# Mutations of a minibinder against a deazaflavin-dependent oxidoreductase

The target is a nitroreductase family deazaflavin-dependent oxidoreductase from the Terrabacteria group.

Target sequence: MSDFNLERWNSEVKNWSSQTNAWNNQVIEEFRANRGNVGGTYEGAVLLLLTTTGARSGKRHTAPLAYLIDGERLIVAASVLGAAHHPAWYHNLVAYPTVTVELDSETFDATATVIAGEERERLWAWATKQWPLLVEHQAKTTRQIPLVALQR

Starting binder sequence: SDEEVQKIVKELVPMMMIGAGNDKYVKKKLSKLSEEEKEAIIKKLKEEYSEDLAEFVLKMLNQ

Co-folded model of the target and the binder:
Amino acid sequence: MSDFNLERWNSEVKNWSSQTNAWNNQVIEEFRANRGNVGGTYEGAVLLLLTTTGARSGKRHTAPLAYLIDGERLIVAASVLGAAHHPAWYHNLVAYPTVTVELDSETFDATATVIAGEERERLWAWATKQWPLLVEHQAKTTRQIPLVALQR
Amino acid sequence: SDEEVQKIVKELVPMMMIGAGNDKYVKKKLSKLSEEEKEAIIKKLKEEYSEDLAEFVLKMLNQ
């Protein structure tokens, strides 16, 4: 068994923030250049861009996320590879739930709702069937990975 | 080849760092590779990034 250390893993994921920003920016640029299709290197990936308002700064921040469709709602998961802390975009939308979504060739505002209770459990079971690796992310952390609904 | 392995790793890492949800994209990128090339990718992920990223790729290949 490897010498896995959960505390070290969580610290290492936090320390990747500058590289993660660079990787996110590359994905965002390709997404926008191809009118919502992530062409070239990332063709076939399932992505939206989520823009949130910084909880402290008030500044806008954009992140690429995978999503699932549940009727009229888009479902995203704040998994961050199982890091110990929720991502900044999650905290931002809790503080200010009006967000901007770019999907395909459209840009629209949406209301973000953190899914709770029995609905969260049902959607989690469904989401993990679609995204089996989500189970592995949850296994690496003690926080309950949030599911967030985005609705226009 | 070593150059092809490096190219694929550079393509996979940004998608993996977004989080769960692009397993099919990752699997598709790996599907055309020999077992030796897959092993080289796992080794490179482990050496240059983290054991956990390498483990995630292994789990995707076994799904």

All structures and changes in binding reported here are computed predictions, not measurements.

## 1. Ile18→Leu, Tyr49→Phe, Ser50→Val

After Ile18→Leu, Tyr49→Phe and Ser50→Val, the binder shows a large predicted loss in affinity relative to the reference (the best design so far, here the starting one). Ile18, ending binder helix 1, originally rests against target Val27, Leu47, Pro64 and Leu65, while binder Tyr49 and Ser50 meet target Trp23 and Trp16, respectively. The mutant cannot be placed reliably, leaving the cause unresolved.

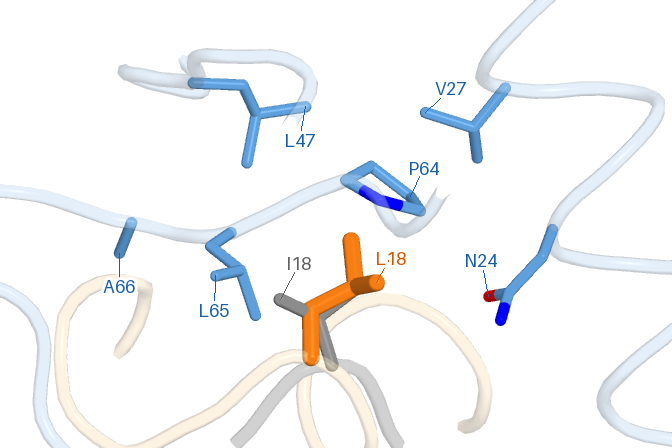
Ile18→Leu near target Val27, Leu47, Pro64 and Leu65, with the old side chain gray, the new one orange and target residues blue. Dashes in these pictures mark polar contacts in a single prediction; the description keeps to bonds found in a majority of the models.

## 2. Gly21→Val, Glu55→Tyr

Against this target, the Gly21→Val, Glu55→Tyr mutant is predicted to be a far worse binder than the reference. Gly21, in the loop after binder helix 1, only grazes target Ala66 and Trp131; Glu55, in helix 4, forms a salt bridge with target Lys140. No dependable pose emerges. Valine may restrict the loop, and tyrosine cannot supply the charge for that bridge.

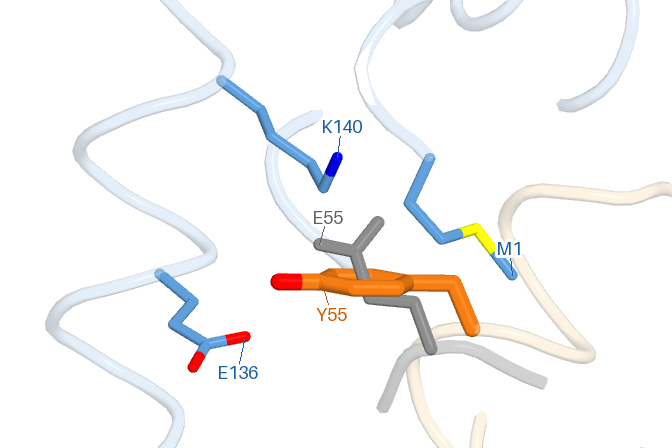
Glu55→Tyr beside target Glu136 and Lys140.

## 3. Val13→Ala, Ile18→Val, Ala20→Val

Once Val13→Ala, Ile18→Val and Ala20→Val are in the sequence, predicted affinity is much lower. The first two trim helix 1 side chains that face target Trp23 and the Pro64–Leu65 strand. The third adds a branched side chain where the binder loop meets target Trp131 and Leu134. The binding mode becomes uncertain, so the effects cannot be separated.

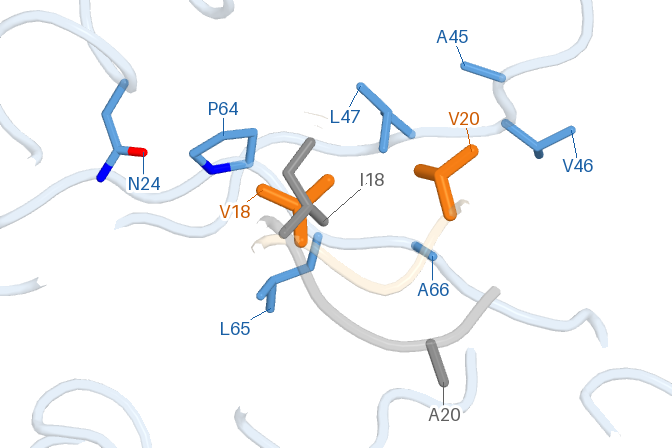
Ile18→Val and Ala20→Val, with target Val46, Leu47, Pro64, Leu65 and Ala66.

## 4. Gly21→Trp, Phe56→Glu

After Gly21→Trp and Phe56→Glu, computed affinity falls far below that of the reference, and the complex is poorly defined. Phe56, in binder helix 4, originally lies against target Trp9, Leu81, Leu133, Glu136, His137 and Lys140. A carboxylate may be unwelcome near these leucines and Glu136, but the bulky tryptophan in the binder loop could equally be responsible.

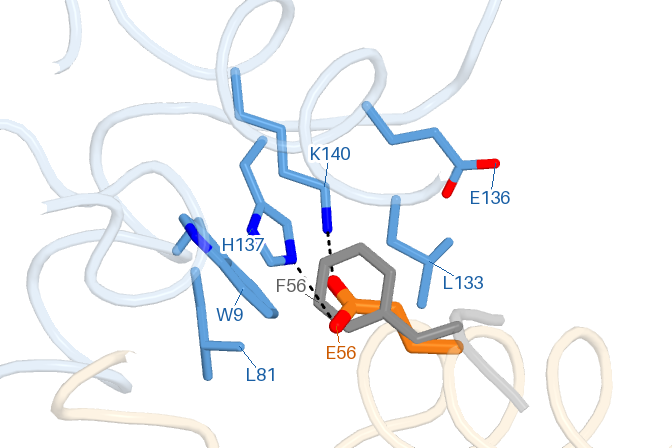
Phe56→Glu among target Leu81, Leu133, Glu136, His137 and Lys140.

## 5. Met17→Arg, Gly21→Asn, Tyr25→Val

The Met17→Arg, Gly21→Asn, Tyr25→Val mutant is expected to bind the target far worse than the reference and has no reliable pose. Arginine brings charge to a helix 1 position facing target Trp16, Trp23 and Leu81. In helix 2, valine lacks the ring that covers target Tyr42 and Ala45 and the hydroxyl available to bond with the target Thr41 backbone. Either could matter, as could replacing the loop glycine.

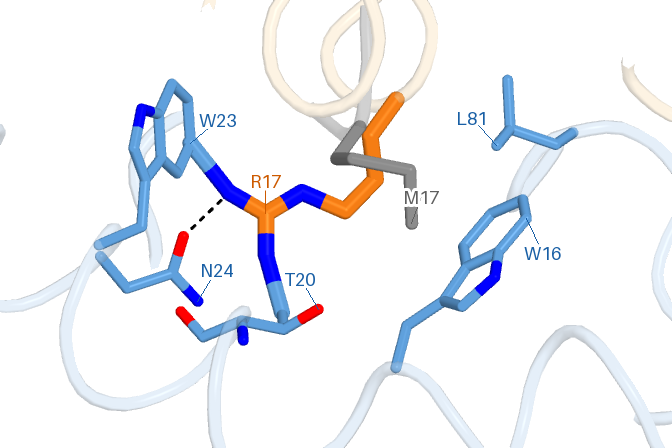
Met17→Arg near target Trp16, Trp23 and Leu81.

## 6. Ile18→Phe, Asp52→Glu

With Ile18→Phe and Asp52→Glu in the sequence, modelled affinity is much lower. Asp52, in binder helix 4, originally touches target Phe4 and Trp9 and pairs with Lys140; glutamate keeps its charge on a longer chain. A ring at binder position 18 may crowd the target's Pro64–Leu65 strand, although the mutant's placement is too uncertain to show this.

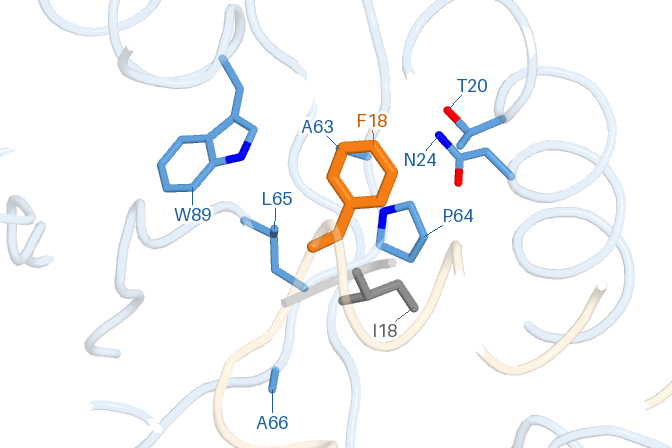
Ile18→Phe near target Asn24, Pro64, Leu65 and Ala66.

## 7. Ile18→Phe, Phe56→Lys

After Ile18→Phe and Phe56→Lys, the binder shows a steep predicted loss in affinity and no well-defined pose. The ring again faces the target strand, while lysine replaces an aromatic contact with a positive charge near target Lys140. Both Phe18 mutants fare badly, which is consistent with crowding, but neither isolates it.

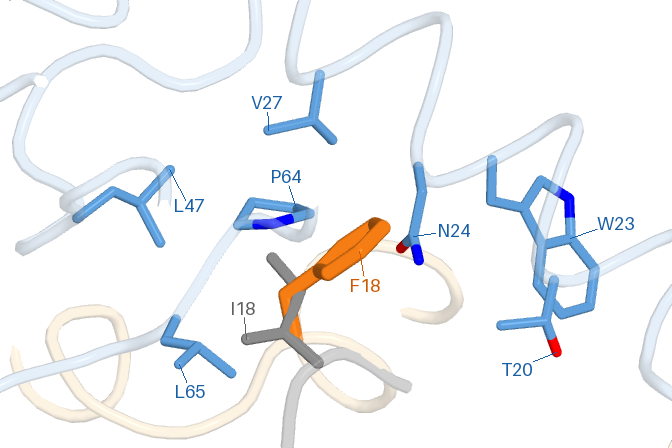
Ile18→Phe laid onto the reference pose, with target Val27, Leu47, Pro64 and Leu65.

## 8. Gly19→Leu, Glu51→Thr, Asp52→Glu

The Gly19→Leu, Glu51→Thr, Asp52→Glu mutant is predicted to be about as good a binder as the reference, which is retained. The pose shifts, and binder Glu52 leaves target Lys140 for a salt bridge with Arg8 and a hydrogen bond to the Asn5 backbone, though it also nears the like charge of Glu12. Binder Leu19 only brushes the target, and Thr51 makes no lasting contact. Helix 1 gains a hydrogen bond to target Thr41 but loses some packing on Trp23, Val27 and Leu65, so gains and losses may cancel.

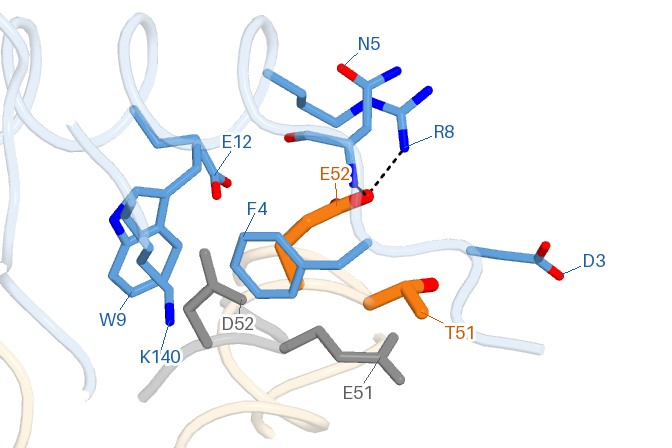
Asp52→Glu and Glu51→Thr, with target Phe4, Asn5, Arg8, Glu12 and Lys140.

## 9. Met17→Gly, Ile18→Asn, Leu53→Met

Once Met17→Gly, Ile18→Asn and Leu53→Met are introduced, computed affinity is far lower, with no trustworthy pose. Glycine removes the side chain facing target Trp16, Trp23 and Leu81 and may loosen helix 1, while asparagine offers a polar amide to a hydrophobic patch. Leu53, in binder helix 4, originally only skims target Leu81, so it has little contact to lose.

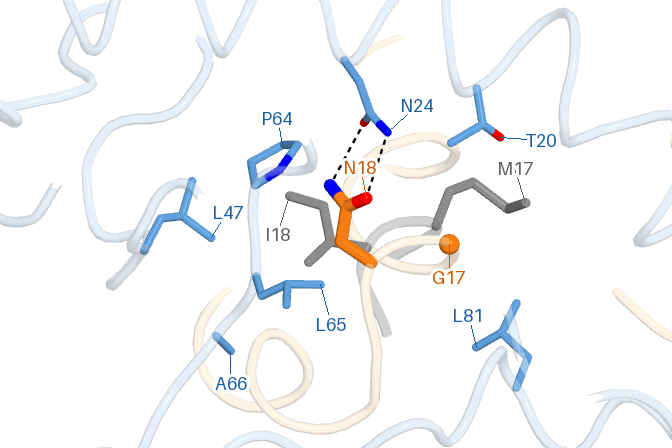
Ile18→Asn and Met17→Gly near target Leu47, Pro64, Leu65 and Leu81.

## 10. Leu53→Met, Met60→Ile

After Leu53→Met and Met60→Ile, the binder shows a predicted gain in affinity and becomes the reference. In helix 4, the flexible Met53 reaches target Trp16, and Ile60 keeps the contact with target Leu133. The loop after helix 1 also gains packing, binder Ala20 on target Leu133 and binder Asn22 on target Val46. A closer nonpolar fit probably helps, though neither mutation can be credited alone.

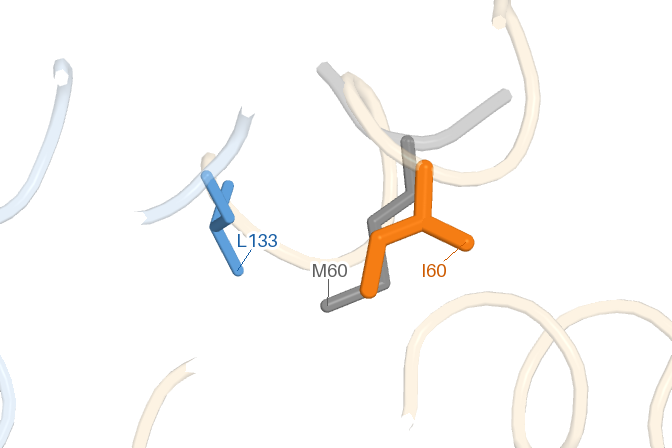
Met60→Ile beside target Leu133.

## 11. Ile18→Ala

The Ile18→Ala mutant is predicted to be a better binder than the reference, and replaces it. Alanine gives up target Pro64 but still touches Leu65, and its backbone now forms a hydrogen bond with that of target Ala66. Binder Pro14 also comes to rest on target Val27. The small side chain apparently lets the end of helix 1 approach close enough for backbone pairing, a reading compatible with the poor results of the mutants carrying leucine, valine, phenylalanine or asparagine here.

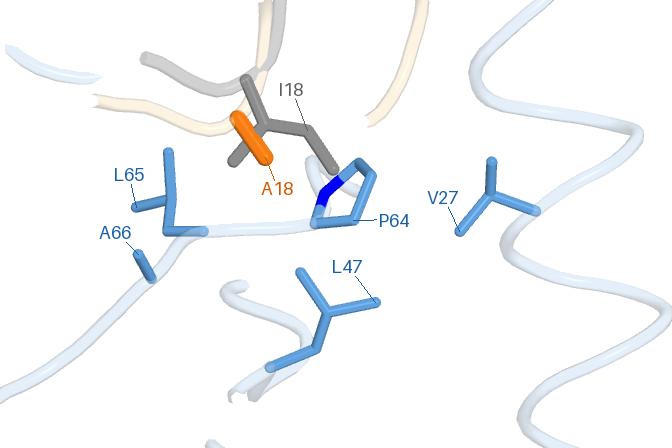
Ile18→Ala with target Val27, Leu47, Pro64, Leu65 and Ala66.

## 12. Met15→Ile, Ala20→Pro, Glu47→Lys

With Met15→Ile, Ala20→Pro and Glu47→Lys in the sequence, predicted affinity is higher, and all three carry forward. Binder Ile15 keeps target Tyr42 and Leu47 but releases Val27. Binder Pro20 retains target Trp131, Leu133 and Leu134 and adds His137; its ring may both fill this hydrophobic site and stiffen the loop. Position 47, in binder helix 3, has no stable target contact before or after. Individual contributions are unknown.

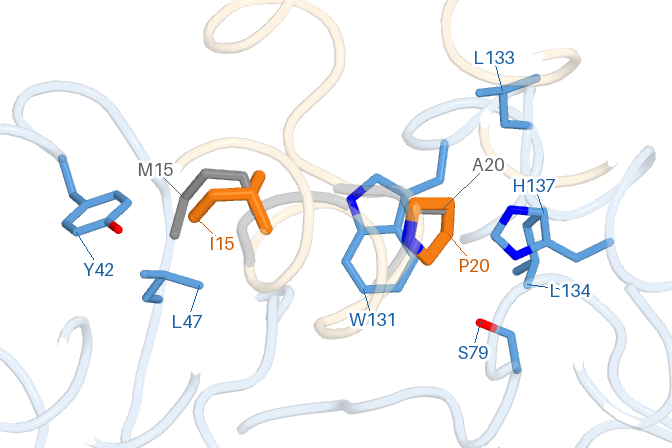
Ala20→Pro and Met15→Ile, with target Tyr42, Leu47, Trp131, Leu133, Leu134 and His137.

## 13. Ala18→Asp, Asp52→Glu

After Ala18→Asp and Asp52→Glu, modelled affinity drops far below that of the reference, and the pose is undetermined. Glu52 could disturb the salt bridge to target Lys140, but it is tolerated in mutant 8. Aspartate is therefore the likelier cause, adding bulk and charge where binder Ala18 meets target Leu65 and the Ala66 backbone.

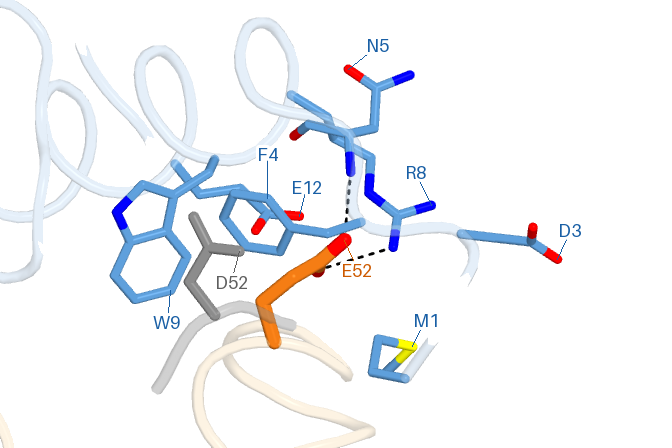
Asp52→Glu near target Phe4, Asn5, Arg8 and Glu12.

## 14. Ile15→Gln

The Ile15→Gln mutant is expected to bind the target far worse than the reference. Binder Gln15 still touches target Tyr42 but loses Leu47, and binder Met53 loses a contact that it makes with target Leu81 in the reference. Since methionine and isoleucine both serve at position 15, the polar amide probably suits this hydrophobic surface poorly.

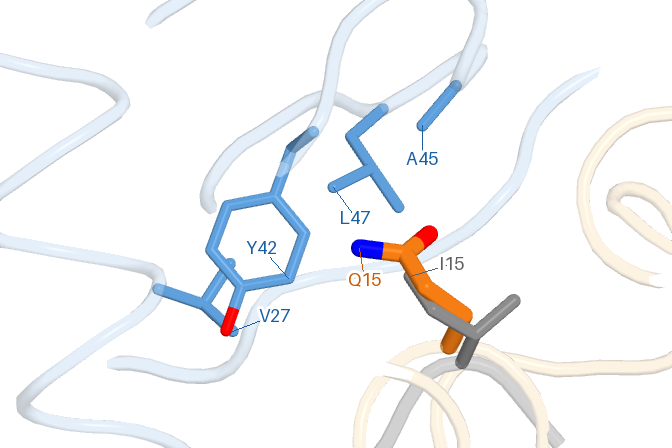
Ile15→Gln near target Val27, Tyr42, Ala45 and Leu47.

## 15. Asp52→Ile

Once Asp52→Ile is in the sequence, predicted affinity is essentially unchanged, and the reference stands. The salt bridge to target Lys140 disappears, but isoleucine lies against target Phe4, Trp9 and Lys140, and binder Ser50 gains contact with target Trp16. Nonpolar packing seems to compensate for the ion pair.

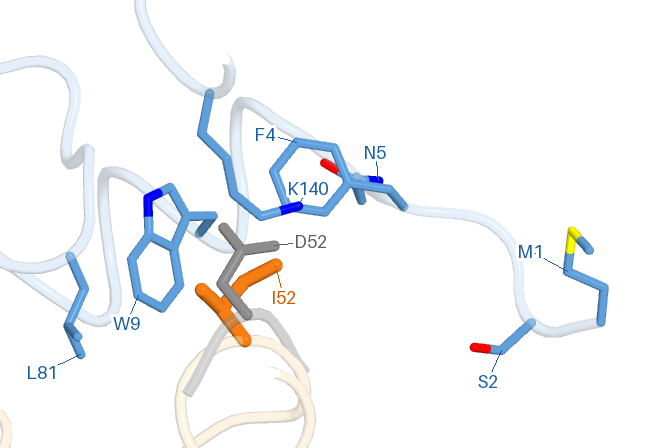
Asp52→Ile with target Phe4, Trp9 and Lys140.

## 16. Ile15→Val, Lys47→Tyr, Phe56→Asn

After Ile15→Val, Lys47→Tyr and Phe56→Asn, the binder shows approximate parity in predicted affinity with the reference, which is kept. Binder Val15 holds target Tyr42 but not Leu47, and binder Tyr47 makes no persistent contact. Binder Asn56 gives up most of the ring's packing, retaining target Leu81 and forming a hydrogen bond with His137, which may offset the loss. Valine's loss of Leu47 suggests that polarity, more than that missing contact, accounts for the Gln15 result.

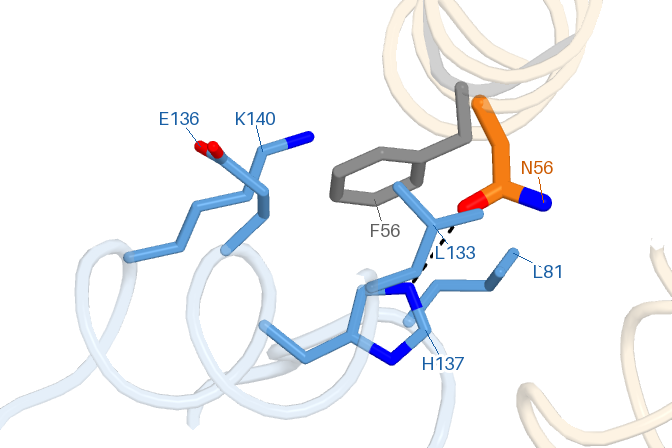
Phe56→Asn among target Leu81, Leu133, Glu136, His137 and Lys140.

## 17. Asn22→Gly

The Asn22→Gly mutant is predicted to be a far worse binder than the reference. Asn22, in the binder loop, sits against target Ala45 and Val46 and forms a hydrogen bond with the Val46 backbone; glycine keeps none of this. Binder Ile15, Pro20 and Met53 also lose target Leu47, His137 and Leu81, respectively, and a new hydrogen bond from binder Lys29 to the target Thr41 backbone does not compensate. Asn22 thus appears to anchor the wider interface.

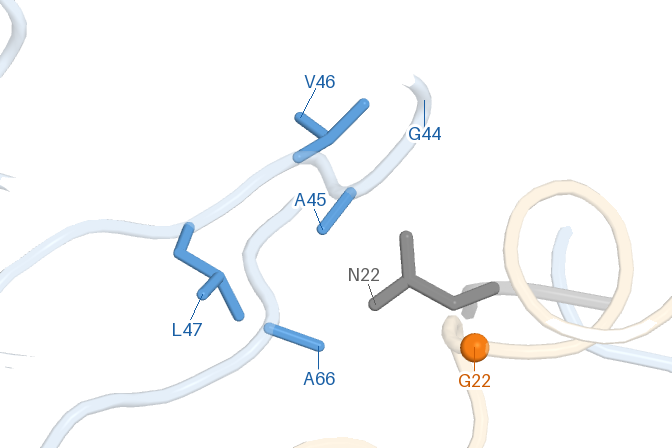
Asn22→Gly beside target Gly44, Ala45, Val46 and Leu47.

## 18. Ala18→Glu, Glu55→Pro

With Ala18→Glu and Glu55→Pro in the sequence, computed affinity is much lower, and no credible pose is found. Glutamate puts a long, charged side chain at the close approach to target Leu65 and Ala66. Proline removes a salt bridge to target Lys140 and may distort binder helix 4. Either change could suffice.

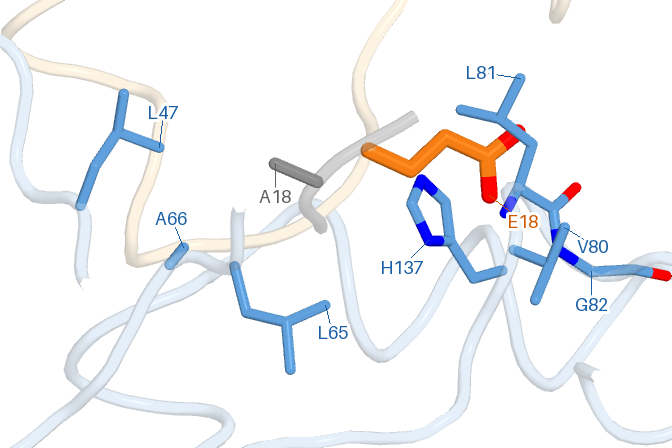
Ala18→Glu laid onto the reference pose, with target Leu47, Leu65, Ala66 and Leu81.

## 19. Phe56→Trp

After Phe56→Trp, the binder shows a predicted loss in affinity relative to the reference. Tryptophan keeps target Leu81 and Leu133 but loses Glu136, His137 and Lys140. The larger ring presumably cannot settle along this target helix, and unlike Asn56 it makes no compensating hydrogen bond.

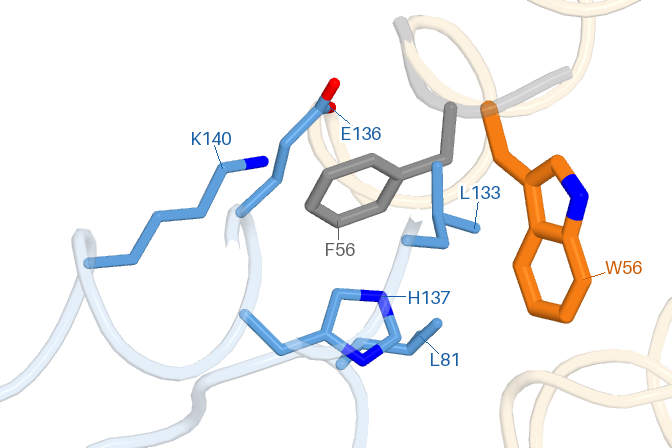
Phe56→Trp among target Leu81, Leu133, Glu136, His137 and Lys140.

## Final design and the target's preferences

The best design is mutant 12, carrying Met15→Ile, Ile18→Ala, Ala20→Pro, Glu47→Lys, Leu53→Met and Met60→Ile. It is predicted to bind far better than the starting design, with a confidently modelled interface.

Final binder sequence: SDEEVQKIVKELVPIMMAGPGNDKYVKKKLSKLSEEEKEAIIKKLKKEYSEDMAEFVLKILNQ

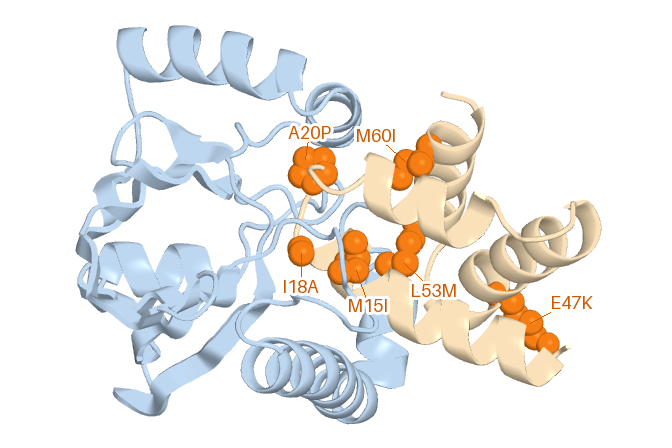
The final complex, with the target pale blue, the binder pale orange and side chains that differ from the start as orange spheres.

The predictions favor a close fit of binder helix 1 and the following loop. Position 15 needs a nonpolar side chain against target Tyr42, alanine at 18 permits backbone pairing with target Ala66, and Asn22 holds the target Val46 backbone. Each is supported by a single mutation. Less directly, the predictions favor Pro20 against target Trp131, Leu133, Leu134 and His137, and retention of Tyr25 along the target's Thr41–Ala45 loop.

In helix 4, they favor nonpolar Met53, Phe56 and Ile60 over target Leu81 and Leu133, flanked by salt bridges from binder Glu55 and Lys59 to target Lys140 and Glu136. Position 52 accepts aspartate or isoleucine, and asparagine is tolerated at 56 in one combination.

The predictions disfavor glutamine at binder position 15, glycine at 22 and tryptophan at 56. Larger or charged residues at 18, charge at 56, and replacement of Met17, Gly21 or Glu55 also seem best avoided, although that evidence comes largely from combined mutations.